The surface that this binder covers is built from short stretches of helix and strand and the loops around them, and it mixes hydrophobic side chains with charged ones. It belongs to a CdiI immunity protein domain-containing protein from Streptosporangiaceae.

Target sequence: MADLHEMFDWLEEFGPFYDVSCVTFVRSLSPAEALVRLGADSGAITGVTFEELQERTMACFDSDAMRTGYVGALETDGWSVLIQLWTGSIGADFSLLRRLSQKTEVVSIDRNLHATDHFVYAADGELVTWFDLLGPDARGGNEPDRLVDMMRKVGLEPDLNEDGPDVDAGFPRAFALARKITGFPFSKEMLDMRLLGAVVNSG

Starting minibinder, 85 residues: MNLENAESAAVDAFEAAFAASPTGRLSKEEVDAIFDELFAENDFSDDERAFLESIRARGPFGSPSDFQRALVAGLREAREERRRR

Folding the sequences together gives this model.
């Protein structure tokens, strides 16, 4: 159990993700298709480095707070990985998650501006399960218990309520859970890949 | 411990202040005045006051992102203190 989340411990020490972030995995869509589904103008999608993603994100945040976001996207192993730093939060927008998951599946890990951390799994236009990382027993969705065996394997104890022991390393454990669904580990080295980037307005 | 009211009040006050700023930035004096007004206009609990003071101590906040970083850090610290009790 501890070993499965260890490869994700870098996320707790890497400020871009540990501060405020939302990482979303979308099966079968290309990065450009996923960005358009989020509402990006296809003609405004450009190639960016991770450093440029950070810079453009902060420019959006300081000029228009949470109304306009900058989203990065990369592709690996048949999934697109959507990266939001500070601006926007796919994991907190259930109608958007339903839309993104049409005819496919979506995992979203949201570490938001209210200092709460959520795991969301959506498929075929429906929210399958979601929960706060500090209280995994309080699950929502159409099939709230769909992932409980996987949750146990990564140390996100499905019967743990907020009055019990805290979930140590919850954020890395959420990425270990995502790996069990996607089949690949989200890694720091992926940030050296070519990304696509686009402005996305909330709403 | 429920910090939602203190969080919401601080967010509203700082969003308004940043929007009214000709430069989009706030000085240390402006930040201190915002906190002084927050404490004067609201009947915060001891926990809410401690939370807001911890955020103030992370200042000054020259930009909206500086403020949001301090706010999130303060919320996380408050959760850590609950866990240690």
């Amino acid at each position: 159990m501890a070993d499965l989340h260890e490869m994700f411990d870098w996320l707790e020490e890497f400020g871009p993700f540990y501060d405020v972030s939302c990482v979303t995995f979308v099966r079968s869509l290309s990065p450009a298709e996923a960005l358009v589904r989020l509402g990006a103008d296809s003609g405004a999608i450009t190639g960016v480095t991770f450093e440029e993603l950070q810079e453009r994100t902060m420019a959006c945040f300081d000029s228009d707070a949470m109304r306009t976001g900058y989203v990065g996207a990369l592709e690996t192993d048949g999934w697109s990985v959507l990266i939001q730093l500070w601006t926007g939060s796919i994991g907190a927008d259930f109608s958007l998650l339903r839309r993104l998951s049409q005819k496919t599946e979506v995992v979203s890990i949201d570490r938001n501006l209210h200092a709460t951390d959520h795991f969301v799994y959506a498929a075929d236009g429906e929210l399958v399960t979601w929960f706060d990382l500090l209280g995994p027993d309080a699950r929502g969705g159409n099939e709230p218990d769909r992932l409980v065996d996987m949750m146990r394997k990564v140390g996100l104890e499905p019967d743990l309520n907020e009055d019990g022991p805290d979930v140590d390393a919850g954020f890395p454990r959420a990425f270990a859970l995502a790996r069990k669904i996607t089949g690949f580990p989200f890694s720091k080295e992926m940030l050296d890949m070519r990304l696509l980037g686009a402005v996305v307005n909330s709403g | 411990m429920n910090l939602e009211n203190a969080e919401s009040a601080a967010v509203d006050a700082f969003e308004a202040a940043f929007a009214a700023s000709p430069t989009g930035r706030l000085s240390k004096e402006e930040v201190d005045a915002i906190f002084d007004e927050l404490f004067a206009e609201n009947d915060f609990s001891d926990d809410e006051r401690a939370f807001l003071e911890s955020i103030r101590a992370r200042g000054p906040f020259g930009s909206p992102s500086d403020f949001q970083r301090a706010l999130v850090a303060g919320l996380r610290e408050a959760r850590e203190e609950r866990r240690r009790r």

Every structure described here, and every rise, fall or tie in binding, is a computational estimate rather than a measurement. At the start, the binder meets the target mainly through helix 4, with helix 1 contributing Glu7. Each round makes one replacement in the best design so far, and only an improvement is carried forward.

In round 1, the predicted binding call for p.Arg69Tyr is no change. The binder's Arg69, in helix 4, lies against the target's Trp86. Tyrosine keeps that contact and also reaches the target's Asp19, but the aromatic ring brings no evident advantage, so arginine stays.

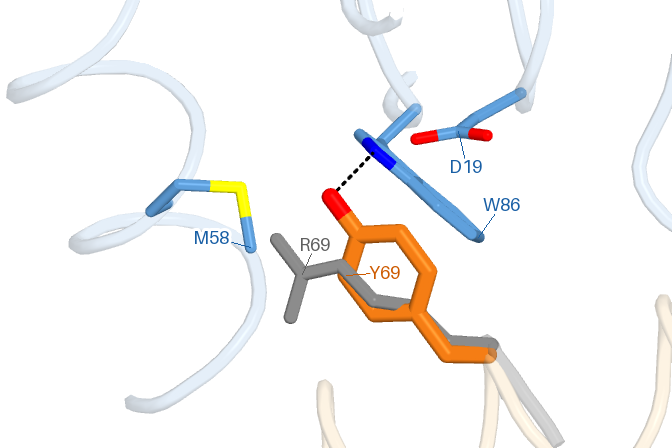
The p.Arg69Tyr replacement, with the old side chain in gray, the new one in orange, and the target's Asp19, Met58 and Trp86 in blue. Only one of the repeated predictions is pictured each time, with dashes for its possible hydrogen bonds; the description keeps to bonds found in a majority of the models.

Relative to the best design so far, p.Leu75Lys in round 2 leaves the modelled association about the same. The binder's Leu75, also in helix 4, rests on the target's His114 and Ala115. Lysine keeps the His114 contact and hydrogen-bonds to the target's backbone at Leu113, while the binder's Glu7 loses its hydrogen bond to His114. These changes may cancel out.

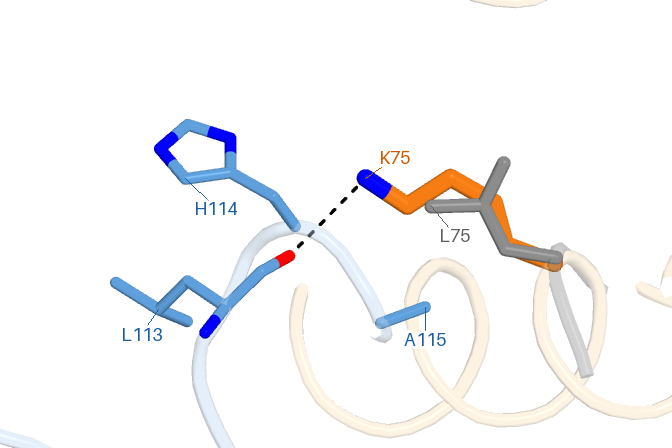
The p.Leu75Lys replacement beside the target's Leu113, His114 and Ala115.

Predicted binding after p.Leu75Arg, in round 3, is reduced. Arginine makes the same contacts as lysine, and the binder's Glu7 again loses its hydrogen bond. The binder's Arg76 even gains one, to the target's backbone at Asn112. The contacts do not explain why arginine fares worse, although its bulkier tip may be harder to accommodate.

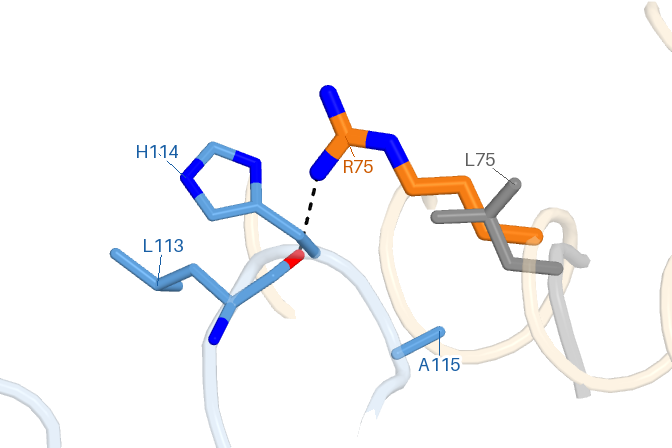
The p.Leu75Arg replacement beside the target's Leu113, His114 and Ala115.

In round 4, the p.Pro64His variant shows essentially unchanged computed binding. Proline, at the start of helix 4, sits against the target's Asp62, whereas histidine only grazes that residue and neighbouring Phe61. Proline's packing here seems to contribute little.

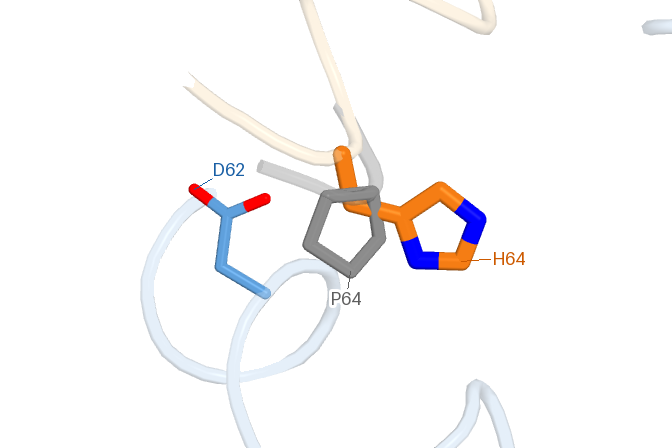
The p.Pro64His replacement with the target's Asp62.

Per the model, binding after p.Ala19Arg in round 5 moves sharply upward. The binder's Ala19, in helix 1, has no stable contact with the target. Arginine ends up near the target's Arg67, a pairing of like charges that would ordinarily be unfavorable. However, the binder's Glu15, about a helical turn away, now packs against Arg67 and forms a salt bridge with it. The benefit may therefore be indirect, which is a reason always to look beyond the replaced residue. Arg19 is carried forward.

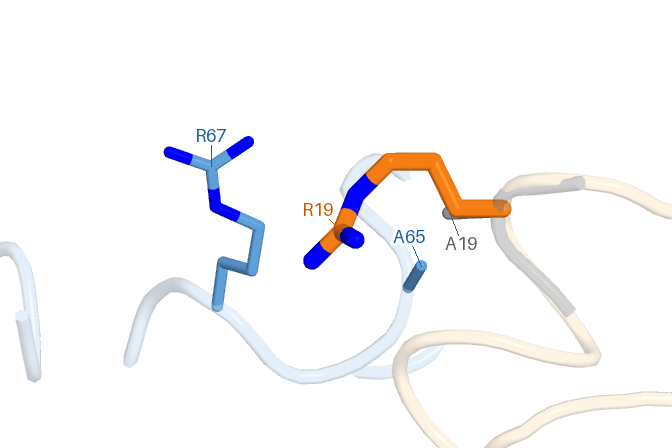
The p.Ala19Arg replacement with the target's Ala65 and Arg67, the old binder superimposed on the new pose.

In round 6, the p.Arg83Asn variant's predicted binding falls far below that of the best design so far. The binder's Arg83, near the end of helix 4, forms a salt bridge with the target's Asp166 in the starting design and now lies against its Asp168. With asparagine, the binder cannot be placed reliably, so there are no new contacts to interpret. A long, positive side chain plausibly suits this acidic stretch better than a short, neutral one.

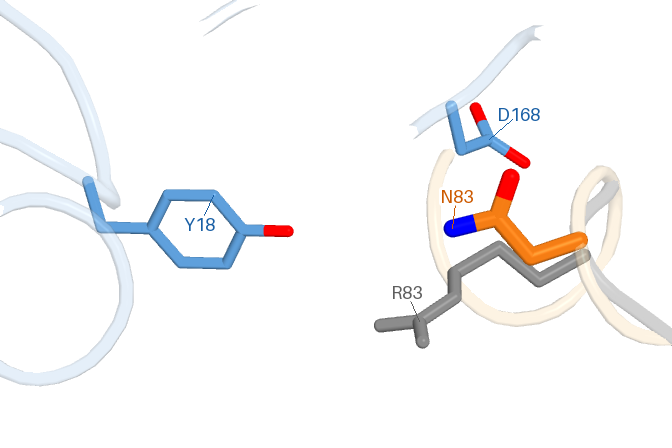
The p.Arg83Asn replacement with the target's Tyr18 and Asp168, the variant superimposed on the earlier design's pose.

The computed binding call for p.Leu75Val in round 7 is a gain. Leucine at this stage touches the target's Leu113 and Ala115, and valine keeps both while adding its Val20. Elsewhere, the binder's Glu15, Pro64 and Arg69 lose some packing. With lysine neutral and arginine worse, albeit in an earlier background, a reasonable inference is that this spot prefers a compact hydrophobic group while tolerating some longer ones. Val75 is kept.

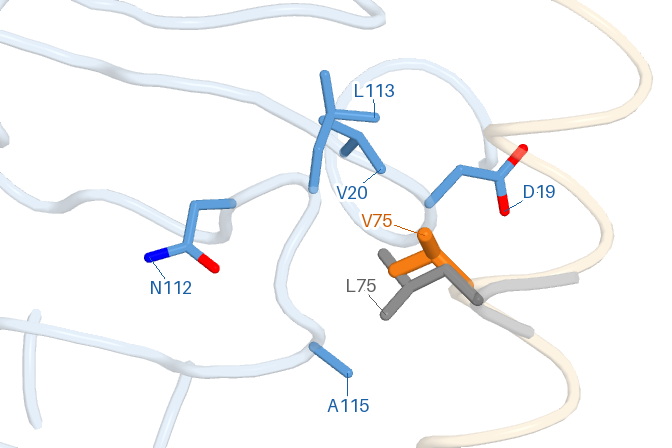
The p.Leu75Val replacement among the target's Asp19, Val20, Asn112, Leu113 and Ala115.

Relative to the best design so far, p.Arg69Gln in round 8 strengthens the predicted association. Arginine now leans on the target's Met58, as does the glutamine that replaces it, and the binder's Ser65 gains a contact with the same methionine. Glutamine is smaller than both arginine and the tyrosine tried earlier, so it may let the helix settle more comfortably. Gln69 joins Arg19 and Val75 in the binder.

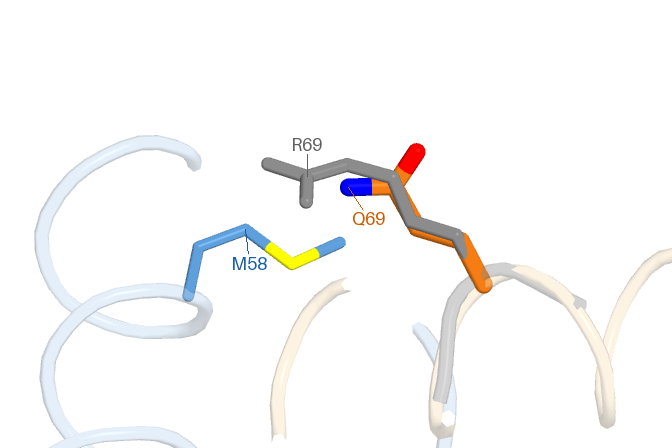
The p.Arg69Gln replacement with the target's Met58.

In round 9, modelled binding after p.Arg79Tyr is greatly reduced. The binder's Arg79, in helix 4, forms a salt bridge with the target's Asp117 and hydrogen-bonds to its backbone at Asp19, Asn112 and Thr116. Tyrosine preserves packing against the target's Arg111 and Ala115, reaches Leu134 and hydrogen-bonds to Asp117, but the salt bridge and backbone bonds disappear. A lone hydroxyl probably cannot stand in for a charged guanidinium group that donates hydrogen bonds in several directions. The binder's N-terminal Asn2 and Leu3 also lose contacts along the target's His114 to Thr116.

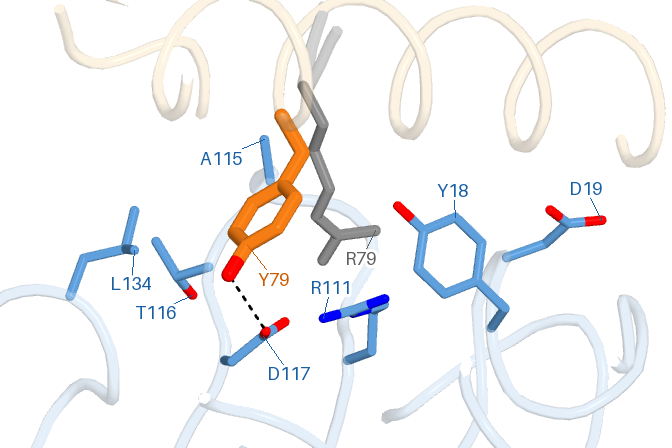
The p.Arg79Tyr replacement among target residues including Asp19, Arg111, Thr116, Asp117 and Leu134.

The p.Arg19Asp variant of round 10 shows about the same predicted binding. Aspartate turns the like-charge pairing with the target's Arg67 into a salt bridge, which looks attractive on paper. Since opposite charges perform similarly, the earlier gain over alanine is unlikely to depend on positive charge. The binder retains Arg19.

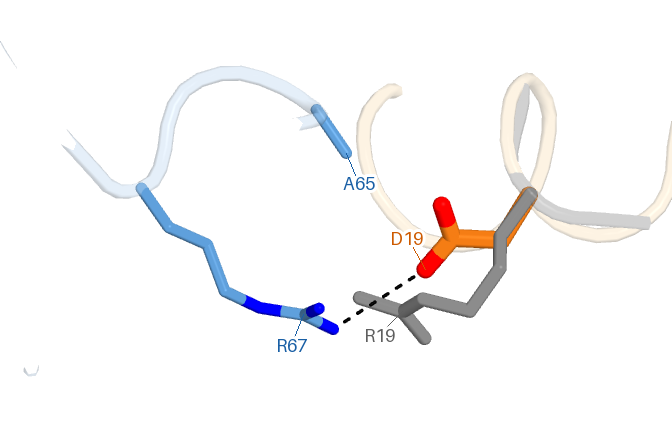
The p.Arg19Asp replacement with the target's Ala65 and Arg67.

According to the model, p.Glu15Pro in round 11 moves binding downward. The binder's Glu15 touches the target's Met66 and pairs with its Arg67, and proline keeps only the Met66 contact. The binder's Asn2 and Leu3 again lose contacts, though its Arg19 and Gln68 gain some. The missing salt bridge is a likely cause, and proline may also strain helix 1 because it cannot donate a backbone hydrogen bond.

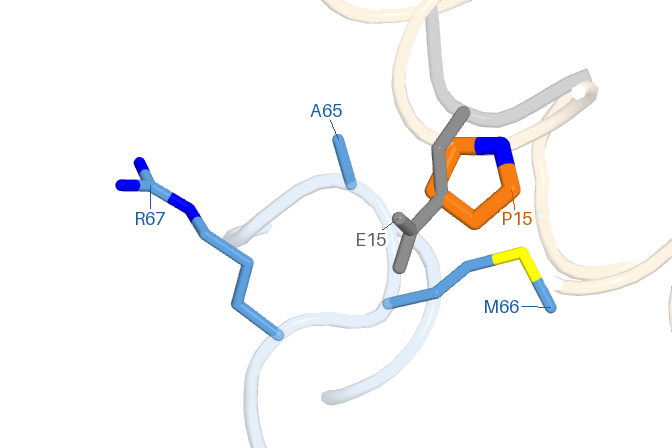
The p.Glu15Pro replacement with the target's Ala65, Met66 and Arg67.

In round 12, the p.Glu7Leu variant underperforms the best design so far in computed binding by a wide margin. Glutamate lies against the target's Leu113 and His114 and hydrogen-bonds to the histidine. Leucine still touches His114, but its side chain cannot make that bond. The binder shifts, bringing its Ser8 and Val11 onto this loop while its Asn2 and Leu3 lose contacts. Glutamate may thus help hold this end of the binder in register.

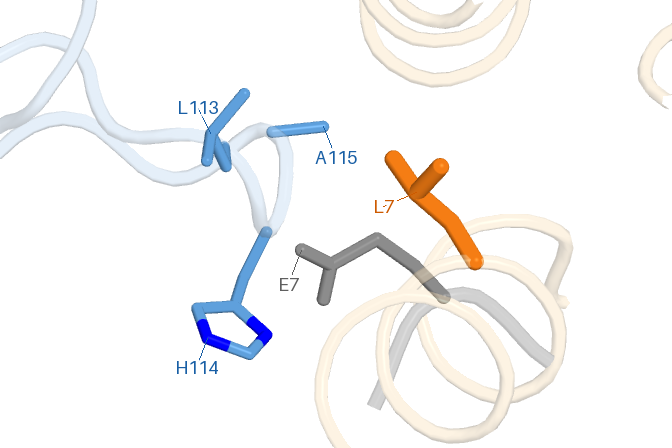
The p.Glu7Leu replacement with the target's Leu113, His114 and Ala115, the old binder superimposed on the new pose.

For p.Ser63Lys in round 13, the predicted binding call is a loss. The binder's Ser63, in the loop before helix 4, only brushes the target's Asp62. Lysine packs against that aspartate without forming a salt bridge, and the binder's Asn2 and Leu3 lose contacts once more. The local contacts do not explain the decline.

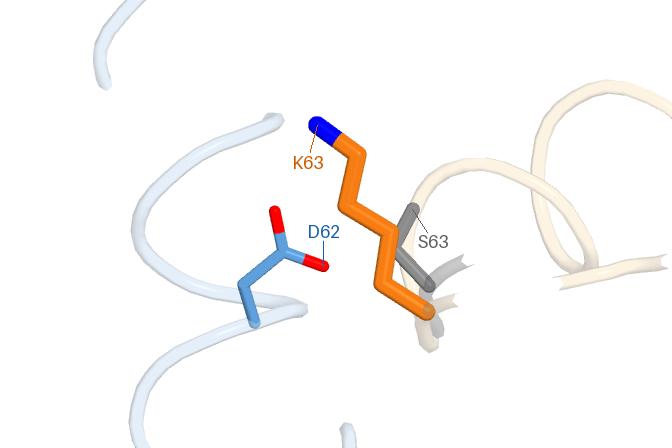
The p.Ser63Lys replacement with the target's Asp62.

Compared with the best design so far, p.Glu15Tyr in round 14 weakens the modelled association. Like proline, tyrosine keeps the contact with the target's Met66, gives up the salt bridge to Arg67 and costs contacts at the binder's N-terminus. New hydrogen bonds from the binder's Arg19 to the target's backbone at Ala65 and Met66 apparently do not compensate. That two such different residues both do worse suggests that the negative charge matters.

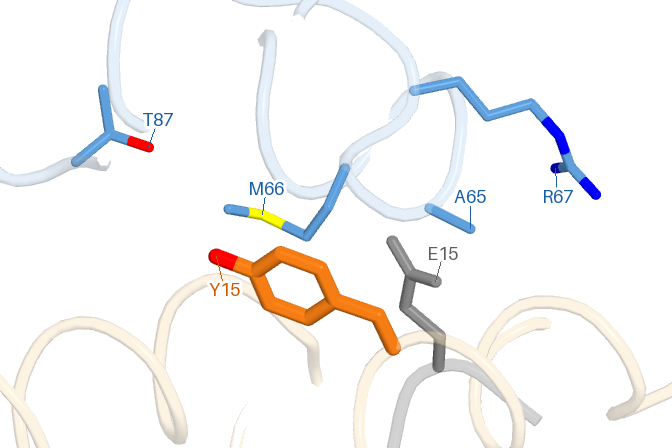
The p.Glu15Tyr replacement with the target's Ala65, Met66, Arg67 and Thr87.

Expected binding after p.Pro64Asn, in round 15, is roughly unchanged. Proline now rests on the target's Asp62 and Met66. Asparagine instead touches the target's Phe61, Ala65 and Met66 and hydrogen-bonds to the Phe61 backbone. A new hydrogen bond need not pay, since both partners could otherwise bond to water. Proline stays.

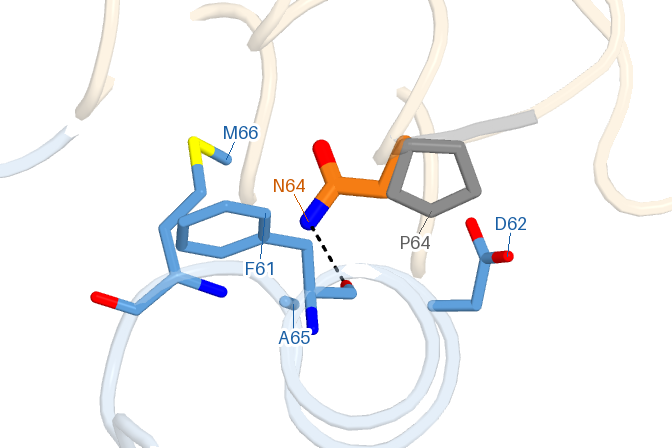
The p.Pro64Asn replacement among the target's Phe61, Asp62, Ala65 and Met66.

In round 16, the p.Glu4Arg variant shows no appreciable change in predicted binding. Either side chain, early in helix 1, lies against the target's His114, which suggests that charge matters little here. The binder's Arg83 also loses its contact with the target's Asp168, so that contact alone is unlikely to account for the large drop in round 6. The binder keeps Glu4.

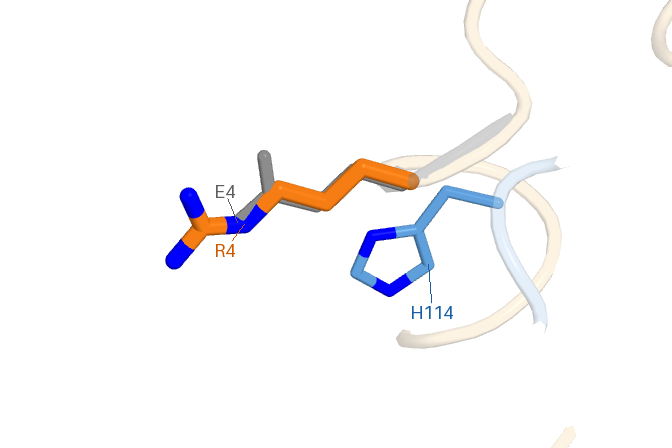
The p.Glu4Arg replacement with the target's His114.

The best design of the series carries p.Ala19Arg, p.Arg69Gln and p.Leu75Val. Its predicted binding ranks far above that of the start, and its interface is modelled with confidence.

Final sequence: MNLENAESAAVDAFEAAFRASPTGRLSKEEVDAIFDELFAENDFSDDERAFLESIRARGPFGSPSDFQQALVAGVREAREERRRR

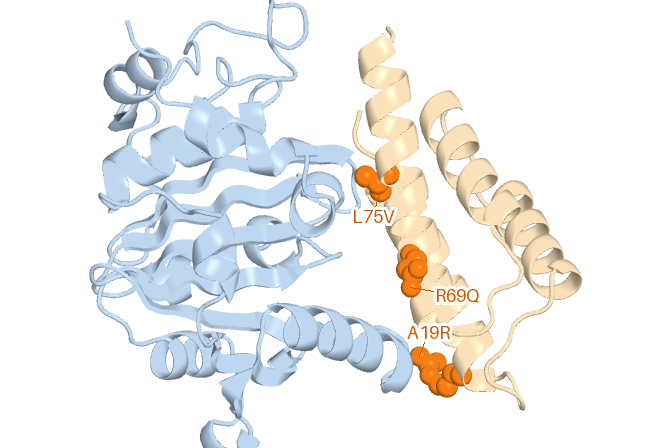
The whole final complex, with the target in pale blue, the binder in pale orange and the side chains that differ from the start as orange spheres.

The predictions favor a binder that uses helix 4 as its main contact surface. Along it, they favor arginine at position 79 to engage the target's Asp117 and nearby backbone, arginine at 83 near the acidic stretch, a compact valine at 75 against the target's Val20, Leu113 and Ala115, and glutamine at 69 beside its Met58. The binder's Ser65, Phe67, Gln68, Val72, Arg76 and Arg82 also line the interface, but no round tests them.

On helix 1, the predictions favor glutamate at 7 for the target's His114 and glutamate at 15 for its Arg67, with arginine or aspartate serving about equally at 19. Binder positions 4 and 64 tolerate the replacements tried. The changes to avoid, on this evidence, are arginine at 75, lysine at 63, and uncharged substitutes like those tried at 7, 15, 79 and 83. The contacts of the binder's Asn2 and Leu3 also seem worth preserving, since their loss repeatedly accompanies weaker predicted binding, although no replacement isolates their contribution.